The target is the peptidoglycan-associated lipoprotein Pal from Thermodesulfobacteriota.

Target sequence: MQSTPAPEPRSLTESEIREQQRKQVQREVGNMIFFAFNSYELTPESRNILSTKADSLKKYSLFNLVIEGHCDERGTSEYNLALGERRAKASQQFLNHLGVAGERLTVVSCGKERPQDTGHSEAAWSKNRRDEFKIQN

Starting binder sequence: MSKKKRKKVKKELKETEKSIKLASKMFHKALLYLQFVAKNRDKVSKEEIEKAKKKVKSISKILDDLEAEQNKLYQKLEQ

Folding the sequences together gives this model.
Amino acid sequence: MQSTPAPEPRSLTESEIREQQRKQVQREVGNMIFFAFNSYELTPESRNILSTKADSLKKYSLFNLVIEGHCDERGTSEYNLALGERRAKASQQFLNHLGVAGERLTVVSCGKERPQDTGHSEAAWSKNRRDEFKIQN
Amino acid sequence: MSKKKRKKVKKELKETEKSIKLASKMFHKALLYLQFVAKNRDKVSKEEIEKAKKKVKSISKILDDLEAEQNKLYQKLEQ
């Protein structure tokens, strides 16, 4: 009577471990923050969310963050590109205040070009006035 | 840090906060002007639109510098 042992599971490479960490950190820092109409002011809720991101980013020092600023559809593309940039910079400055080095933070404005909700109501617009947060190597 | 130095830093923070509030109002005014000229692009020159964009960017840089100074002052109070 002969049997072969089951093959051993393959161990993860350094690259695979780093990718798993990146996905985990993305889940920890991916919460969006939201803004009032024509504002780039951080609400207390937004500051709390950003504080949690800062803790995660300091714990996982190898990862960098892209901050995307977004707007609702109202106004010109030029207006919203500038407002979106300021929204992303508001998050950047607050994370920097909390000890995340500035070179780890990249700001991008999407203006009104990438709506989360394409509707034409306050319910949709409130979802679009936001910053998004994406981990990069 | 001495009590006297800490009081001076707190005073500088108040002045920086006032400057940030003023620059933020200027930023919103510049945004509204950019909106106006962009809405009327068929009636204004490209140079006027670019000038409005540059004004917004200039004030945004002033805000960046003021916020960096505010962060430095906060870090001094943490010591």
């Amino acid at each position: 009577m002969q049997s072969t042992p089951a093959p051993e599971p393959r161990s993860l490479t350094e690259s695979e471990i780093r990718e798993q960490q990146r996905k985990q950190v993305q889940r920890e820092v991916g919460n969006m923050i939201f803004f009032a109409f024509n504002s780039y002011e951080l609400t207390p809720e937004s500051r709390n969310i950003l504080s949690t991101k800062a803790d995660s980013l300091k714990k996982y020092s190898l990862f960098n963050l892209v901050i995307e600023g977004h707007c609702d559809e109202r106004g010109t593309s030029e207006y919203n590109l500038a407002l979106g940039e300021r929204r992303a910079k508001a998050s950047q400055q607050f994370l920097n205040h909390l000890g995340v080095a500035g070179e780890r933070l990249t700001v991008v404005s999407c203006g009104k070009e990438r709506p989360q909700d394409t509707g034409h109501s306050e319910a949709a617009w409130s979802k679009n006035r936001r910053d998004e947060f994406k981990i990069q190597n | 840090m001495s009590k006297k130095k800490r009081k001076k830093v707190k005073k500088e923070l108040k002045e920086t906060e006032k400057s940030i509030k003023l620059a933020s109002k200027m930023f919103h005014k510049a945004l509204l002007y950019l909106q106006f000229v962009a809405k009327n692009r068929d009636k204004v020159s490209k140079e006027e639109i670019e000038k409005a964009k540059k004004k917004v960017k200039s004030i945004s840089k002033i805000l960046d510098d003021l916020e960096a100074e505010q962060n430095k002052l906060y870090q001094k109070l943490e010591q």

All structures and effects on binding are computed, with each outcome reflecting how a predicted interface is rated rather than a measurement.

## Step 1: F27Q

In terms of predicted binding, F27Q is a large step backward from the starting design, which serves as the first reference. Phe27, in the binder's first helix, rests against target Tyr40 and Arg86. With glutamine there, the binder cannot be placed reliably. Trading an aromatic ring for a flexible amide probably removes packing that this design depends on.

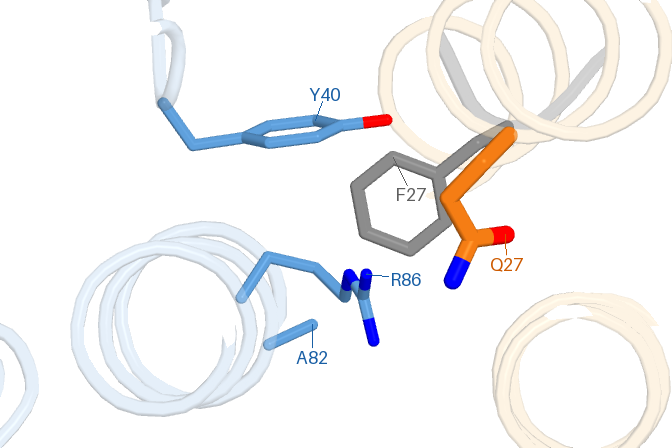
F27Q beside target Tyr40, Ala82 and Arg86, with the old side chain in gray, the new one in orange and target residues in blue. The close-ups each come from a single predicted structure, whose polar contacts are dashed; the text counts only contacts that most of the models share.

## Step 2: L34D

The bottom line on L34D is much poorer predicted binding. Leu34, further along the first helix, lies against target Glu78, and the variant has no dependable bound arrangement. Aspartate offers less nonpolar surface and would bring a negative charge close to that glutamate, either of which could contribute.

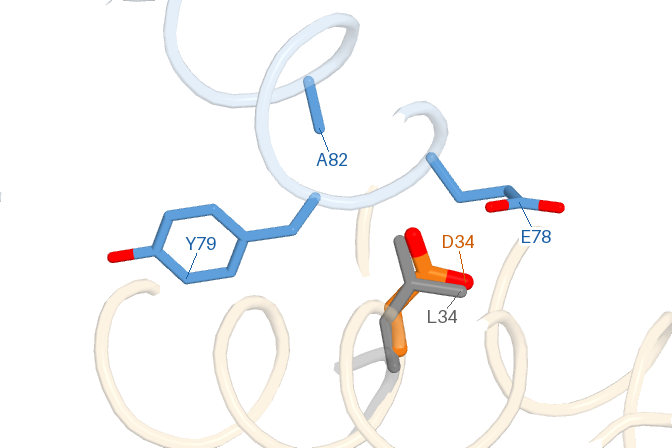
L34D, overlaid on the earlier design's pose, with target Glu78, Tyr79 and Ala82.

## Step 3: S24M, K39R and D64P

In short, S24M, K39R and D64P together are expected to bind far worse. In the reference, binder Ser24 hydrogen bonds to target Tyr40, Lys39 grazes target Thr76, and Asp64 in the second helix forms salt bridges with target Arg86 and Lys89. The variant's placement is uncertain. Proline removes a charge and tends to disrupt helices, while methionine lacks the serine hydroxyl, but their effects cannot be separated.

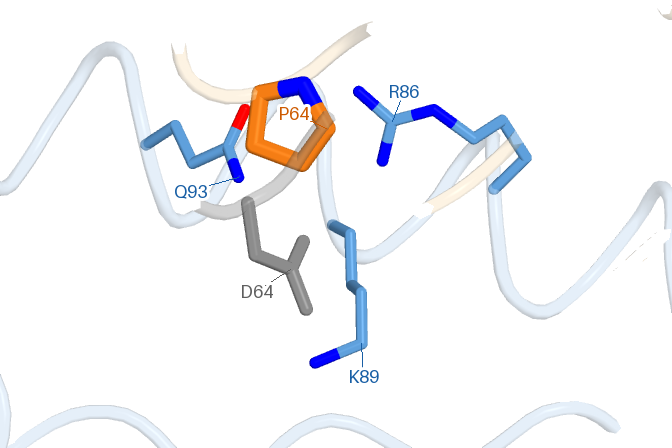
D64P with target Arg86, Lys89 and Gln93.

## Step 4: D64E

Predicted affinity with D64E is severely compromised. Glu64 keeps the salt bridge to target Lys89 but loses the one to Arg86, along with the packing against Lys89. Binder Ser60 also loses its backbone hydrogen bond to Arg86. Because the charge is unchanged, the shorter reach of aspartate appears to matter for engaging this basic pair.

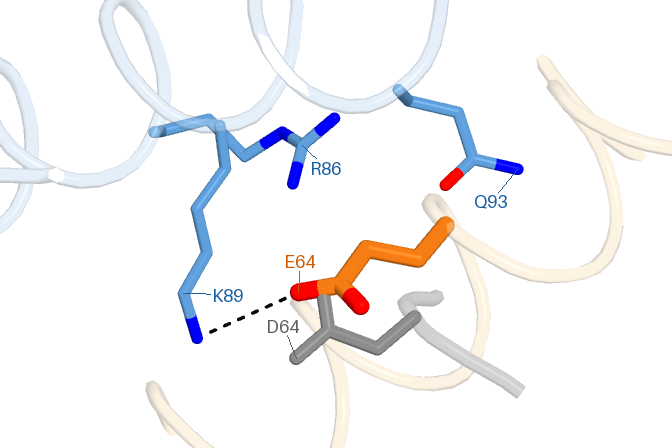
D64E with target Arg86, Lys89 and Gln93.

## Step 5: A68E

A68E is predicted to weaken binding greatly. Ala68, in the binder's second helix, has no persistent target contact, and glutamate only brushes target Gln93. Binder Asp64 gains a backbone hydrogen bond to Gln93, but packing is lost between binder Leu31 and target Leu83, Asp64 and target Lys89, and binder Glu67 and Gln93. These scattered changes suggest that the binder shifts into a poorer fit.

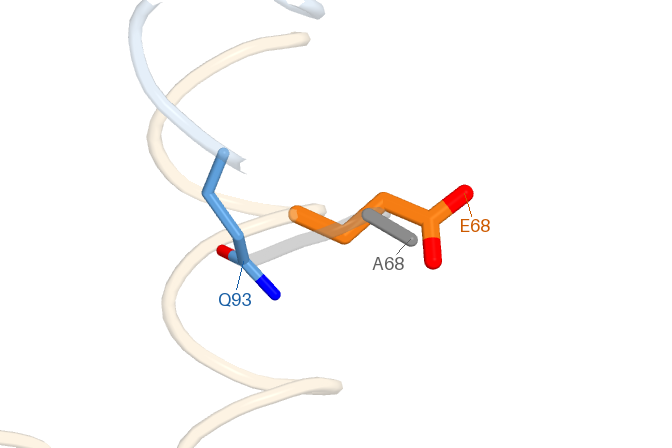
A68E with target Gln93.

## Step 6: A38Y, K39R and L63E

Carrying A38Y, K39R and L63E, the binder is modelled to bind far worse than the reference. Binder Ala38 normally nestles against target Thr76 and Glu78, Lys39 skims Thr76, and Leu63 leans on target Arg86. No reliable complex emerges for the variant. Tyrosine may crowd the alanine's site and glutamate may give up useful nonpolar contact, although no mutation here is tested alone.

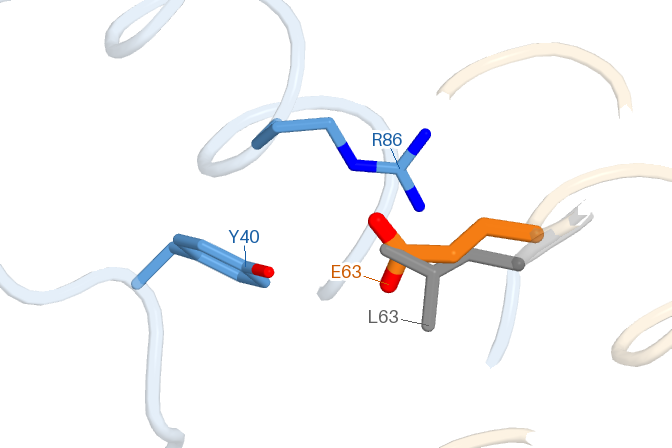
L63E with target Tyr40 and Arg86.

## Step 7: F27W

For predicted binding, F27W is an improvement, and the variant becomes the reference. Trp27 retains the phenylalanine's contacts with target Tyr40 and Arg86 and also reaches target Leu83, which binder Leu31 no longer touches. The larger ring plausibly covers more of this patch, where aromatic, aliphatic and arginine side chains all offer suitable surfaces.

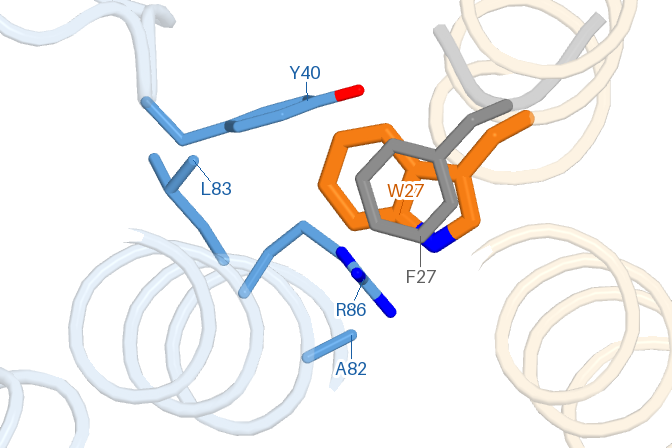
F27W with target Tyr40, Ala82, Leu83 and Arg86.

## Step 8: A38H, D64Y and E67W

The net result of A38H, D64Y and E67W is much poorer predicted binding. Binder Asp64 and Glu67 supply the salt bridges to target Arg86, with Asp64 also pairing with target Lys89, while Ala38 sits against target Thr76 and Glu78. The variant finds no trustworthy position. Replacing the acids with bulky aromatics removes charge complementarity, a likely cost, though histidine at position 38 may also contribute.

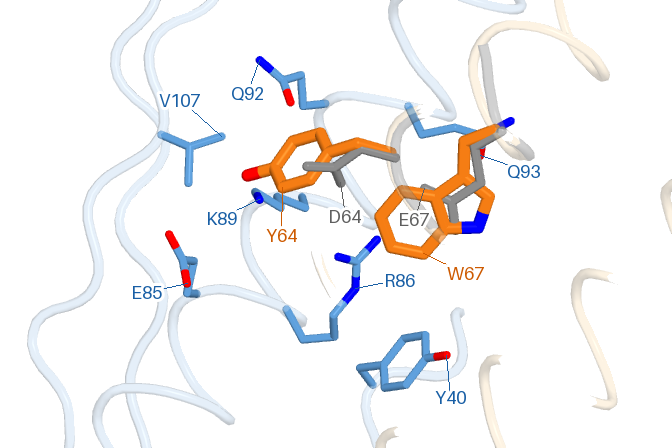
E67W and D64Y, overlaid on the earlier design's pose, with target Tyr40, Glu85, Arg86, Lys89, Gln92, Gln93 and Val107.

## Step 9: S24L

Put briefly, S24L is expected to make binding much worse. Ser24, in the binder's first helix, hydrogen bonds to target Tyr40, and with leucine the bound geometry becomes uncertain. Leucine is larger and its side chain cannot make that bond, so the site seems to prefer a small polar residue. This agrees with step 3, although S24M is not isolated there.

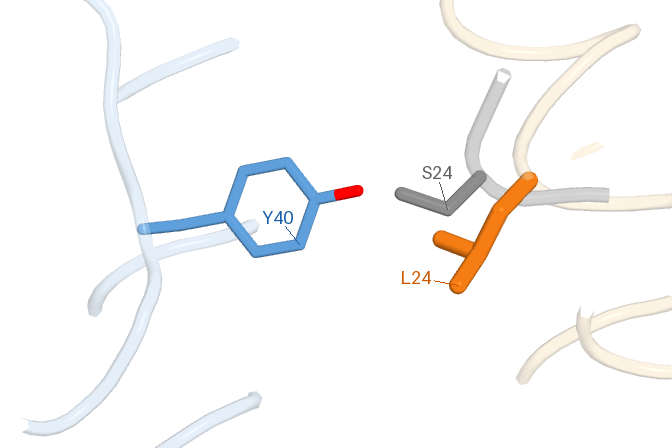
S24L with target Tyr40.

## Step 10: L31E, S60D and L63M

With L31E, S60D and L63M, computed affinity is heavily compromised. In the reference, binder Leu31 contacts target Tyr79, while Ser60 hydrogen bonds to target Arg86 and Leu63 rests against it. The variant cannot be docked with confidence. Burying a charge at position 31 or disturbing the fit around Arg86 could each explain the loss.

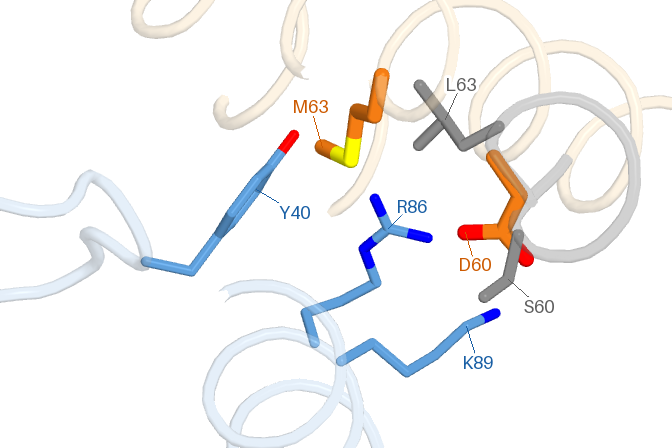
S60D and L63M with target Tyr40, Arg86 and Lys89.

## Step 11: K39E

K39E is predicted to strengthen binding and is carried forward. In the current reference, Lys39 near the end of the binder's first helix lies against target Thr76, whereas Glu39 makes only a glancing contact. The contacts do not explain the gain. Reversing the charge might help the lysine-rich binder electrostatically, but no new salt bridge to the target appears.

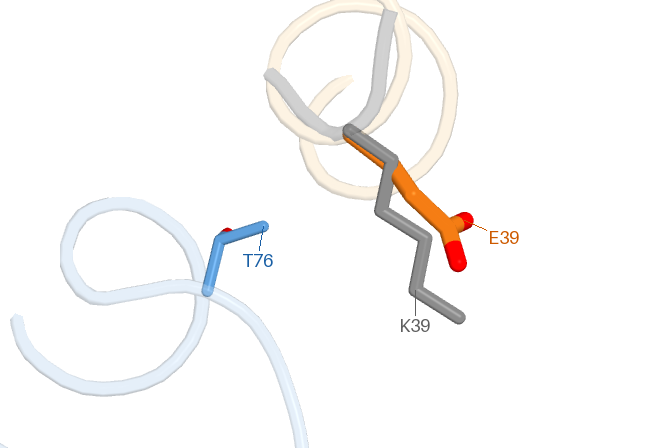
K39E with target Thr76.

## Step 12: H28Y, L32N and Q75R

Carrying H28Y, L32N and Q75R, the binder is predicted to bind better than the reference, and all three mutations are retained. Like the histidine, binder Tyr28 hydrogen bonds to the backbone of target Asn38 and contacts target Tyr40, but it adds packing against Asn38. Binder Asn32 and Arg75 lightly touch target Tyr79 and Asn96, respectively, where their predecessors have no lasting contact. The tyrosine's broader contact is a plausible source of the gain, but the credit belongs to the combination.

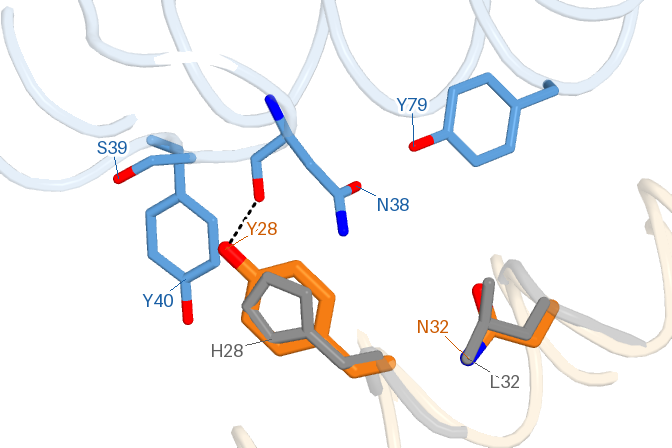
H28Y and L32N with target Asn38, Ser39, Tyr40 and Tyr79.

## Step 13: Q35M

As far as predicted binding goes, Q35M is a setback relative to the reference. Gln35, in the binder's first helix, fits against target Gly75, Thr76 and Tyr79 and hydrogen bonds to both the backbone and side chain of Thr76. Met35 keeps only the Tyr79 contact. Methionine is similar in size but lacks the amide, suggesting that this target loop needs a polar partner.

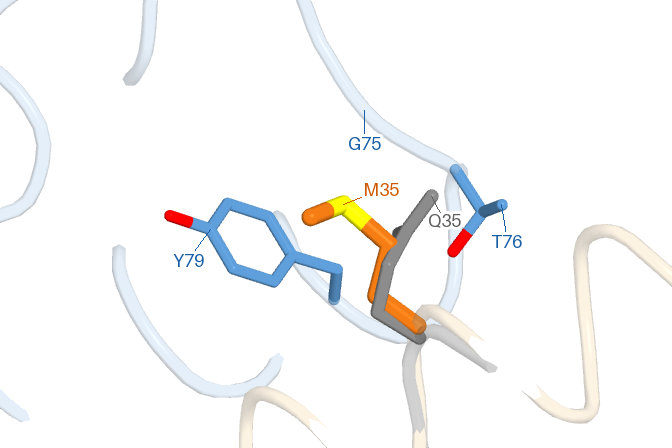
Q35M with target Gly75, Thr76 and Tyr79.

## Step 14: S60E

The upshot of S60E is far poorer predicted binding. Binder Ser60 hydrogen bonds to target Arg86, including through its backbone. Glu60 still touches Arg86 but loses those bonds and approaches the like-charged target Glu85. A new contact between binder Trp27 and target Ala82 does not compensate. An acid might seem a natural partner for arginine, but here repulsion and lost hydrogen bonding probably dominate.

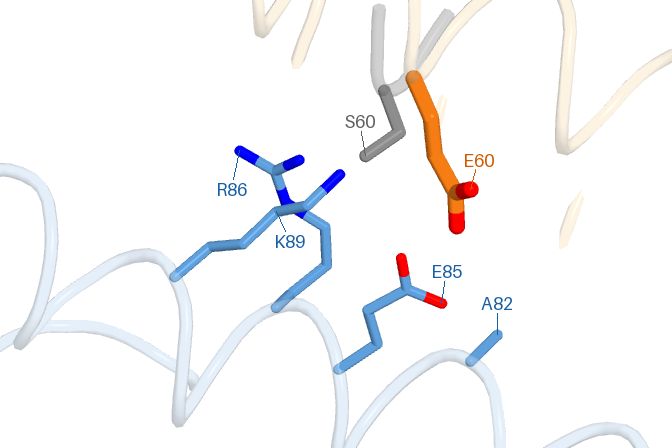
S60E with target Ala82, Glu85, Arg86 and Lys89.

## Step 15: W27S

In brief, W27S is expected to leave binding about the same, and the reference keeps Trp27. Serine gives up the ring's packing against target Tyr40, Leu83 and Arg86 but hydrogen bonds to Tyr40. Binder Tyr28 moves from target Asn38 to target Glu41, which it touches and hydrogen bonds with, and binder Leu31 gains contact with Tyr40. Binder Ser60 loses its backbone bond to Arg86.

This rearrangement may offset the missing ring, so an aromatic residue is not essential at position 27. The contrast with F27Q could reflect either serine's smaller size or the mutations acquired since step 1.

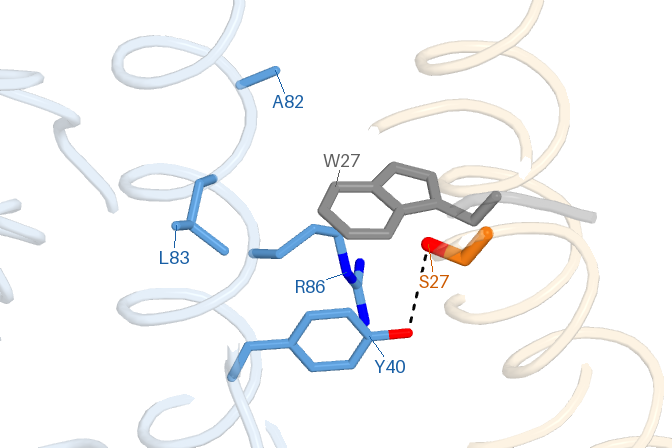
W27S with target Tyr40, Ala82, Leu83 and Arg86.

## Step 16: L34R

Predicted affinity with L34R is sharply reduced. Binder Leu34 lies against target Glu78, with which arginine could in principle form a salt bridge, yet the variant has no well-defined binding mode. Since aspartate also fares badly here, loss of leucine's nonpolar fit is a better explanation than the sign of the charge.

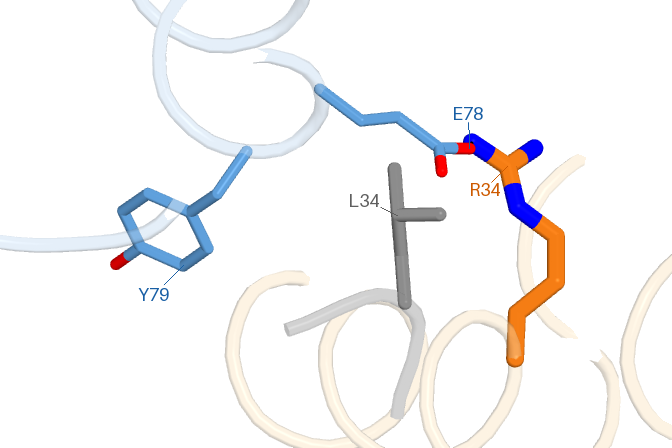
L34R with target Glu78 and Tyr79.

## Final design

The best design overall is the reference from step 12, carrying F27W, H28Y, L32N, K39E and Q75R. Its interface is modelled with confidence, and its predicted binding is far better than that of the starting design.

Final binder sequence: MSKKKRKKVKKELKETEKSIKLASKMWYKALNYLQFVAENRDKVSKEEIEKAKKKVKSISKILDDLEAEQNKLYRKLEQ

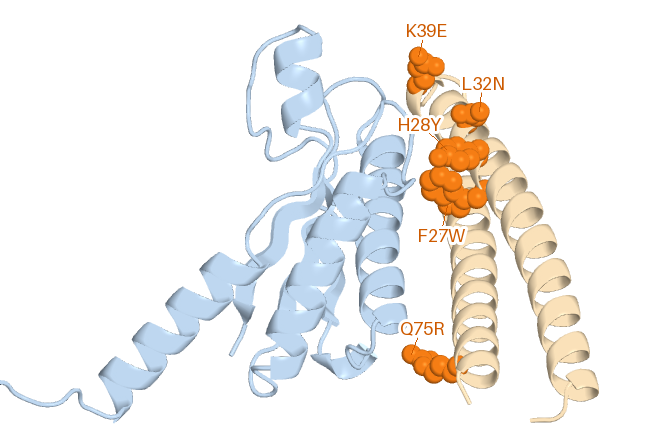
The final complex, with the target in pale blue, the binder in pale orange and side chains that differ from the start as orange spheres.

## What the target wants from a binder

Along the binder's first helix, the predictions favor a small hydrogen-bonding serine at position 24 for target Tyr40, and tryptophan over phenylalanine at 27 for the patch of target Tyr40, Leu83 and Arg86. Serine at 27 is also tolerated in the final background. Tyrosine at 28 suits target Asn38 and Tyr40, though it is tested only in combination. Leucines at 31 and 34 cover target Tyr79 and Glu78, and glutamine at 35 supplies an amide for target Thr76. Binder Ala38 fits beside Thr76 and Glu78, binder Arg41 pairs with Glu78, and glutamate is preferred to lysine at 39.

On the second helix, the predictions favor keeping Ser60, Leu63, Asp64 and Glu67 around target Arg86, with the short aspartate also engaging target Lys89. Binder Asn71 hydrogen bonds to target Gln93 and Asn96, and joins binder Tyr74 against target His97, although neither position is varied.

The predictions argue against either charge at binder position 34, glutamate at 60, 64 or 68, nonpolar replacements for Ser24 or Gln35, and glutamine at 27 in the starting background. Proline or aromatics in place of the second helix's acids, and bulky residues at 38, are also suspect, though that evidence comes only from combined mutations.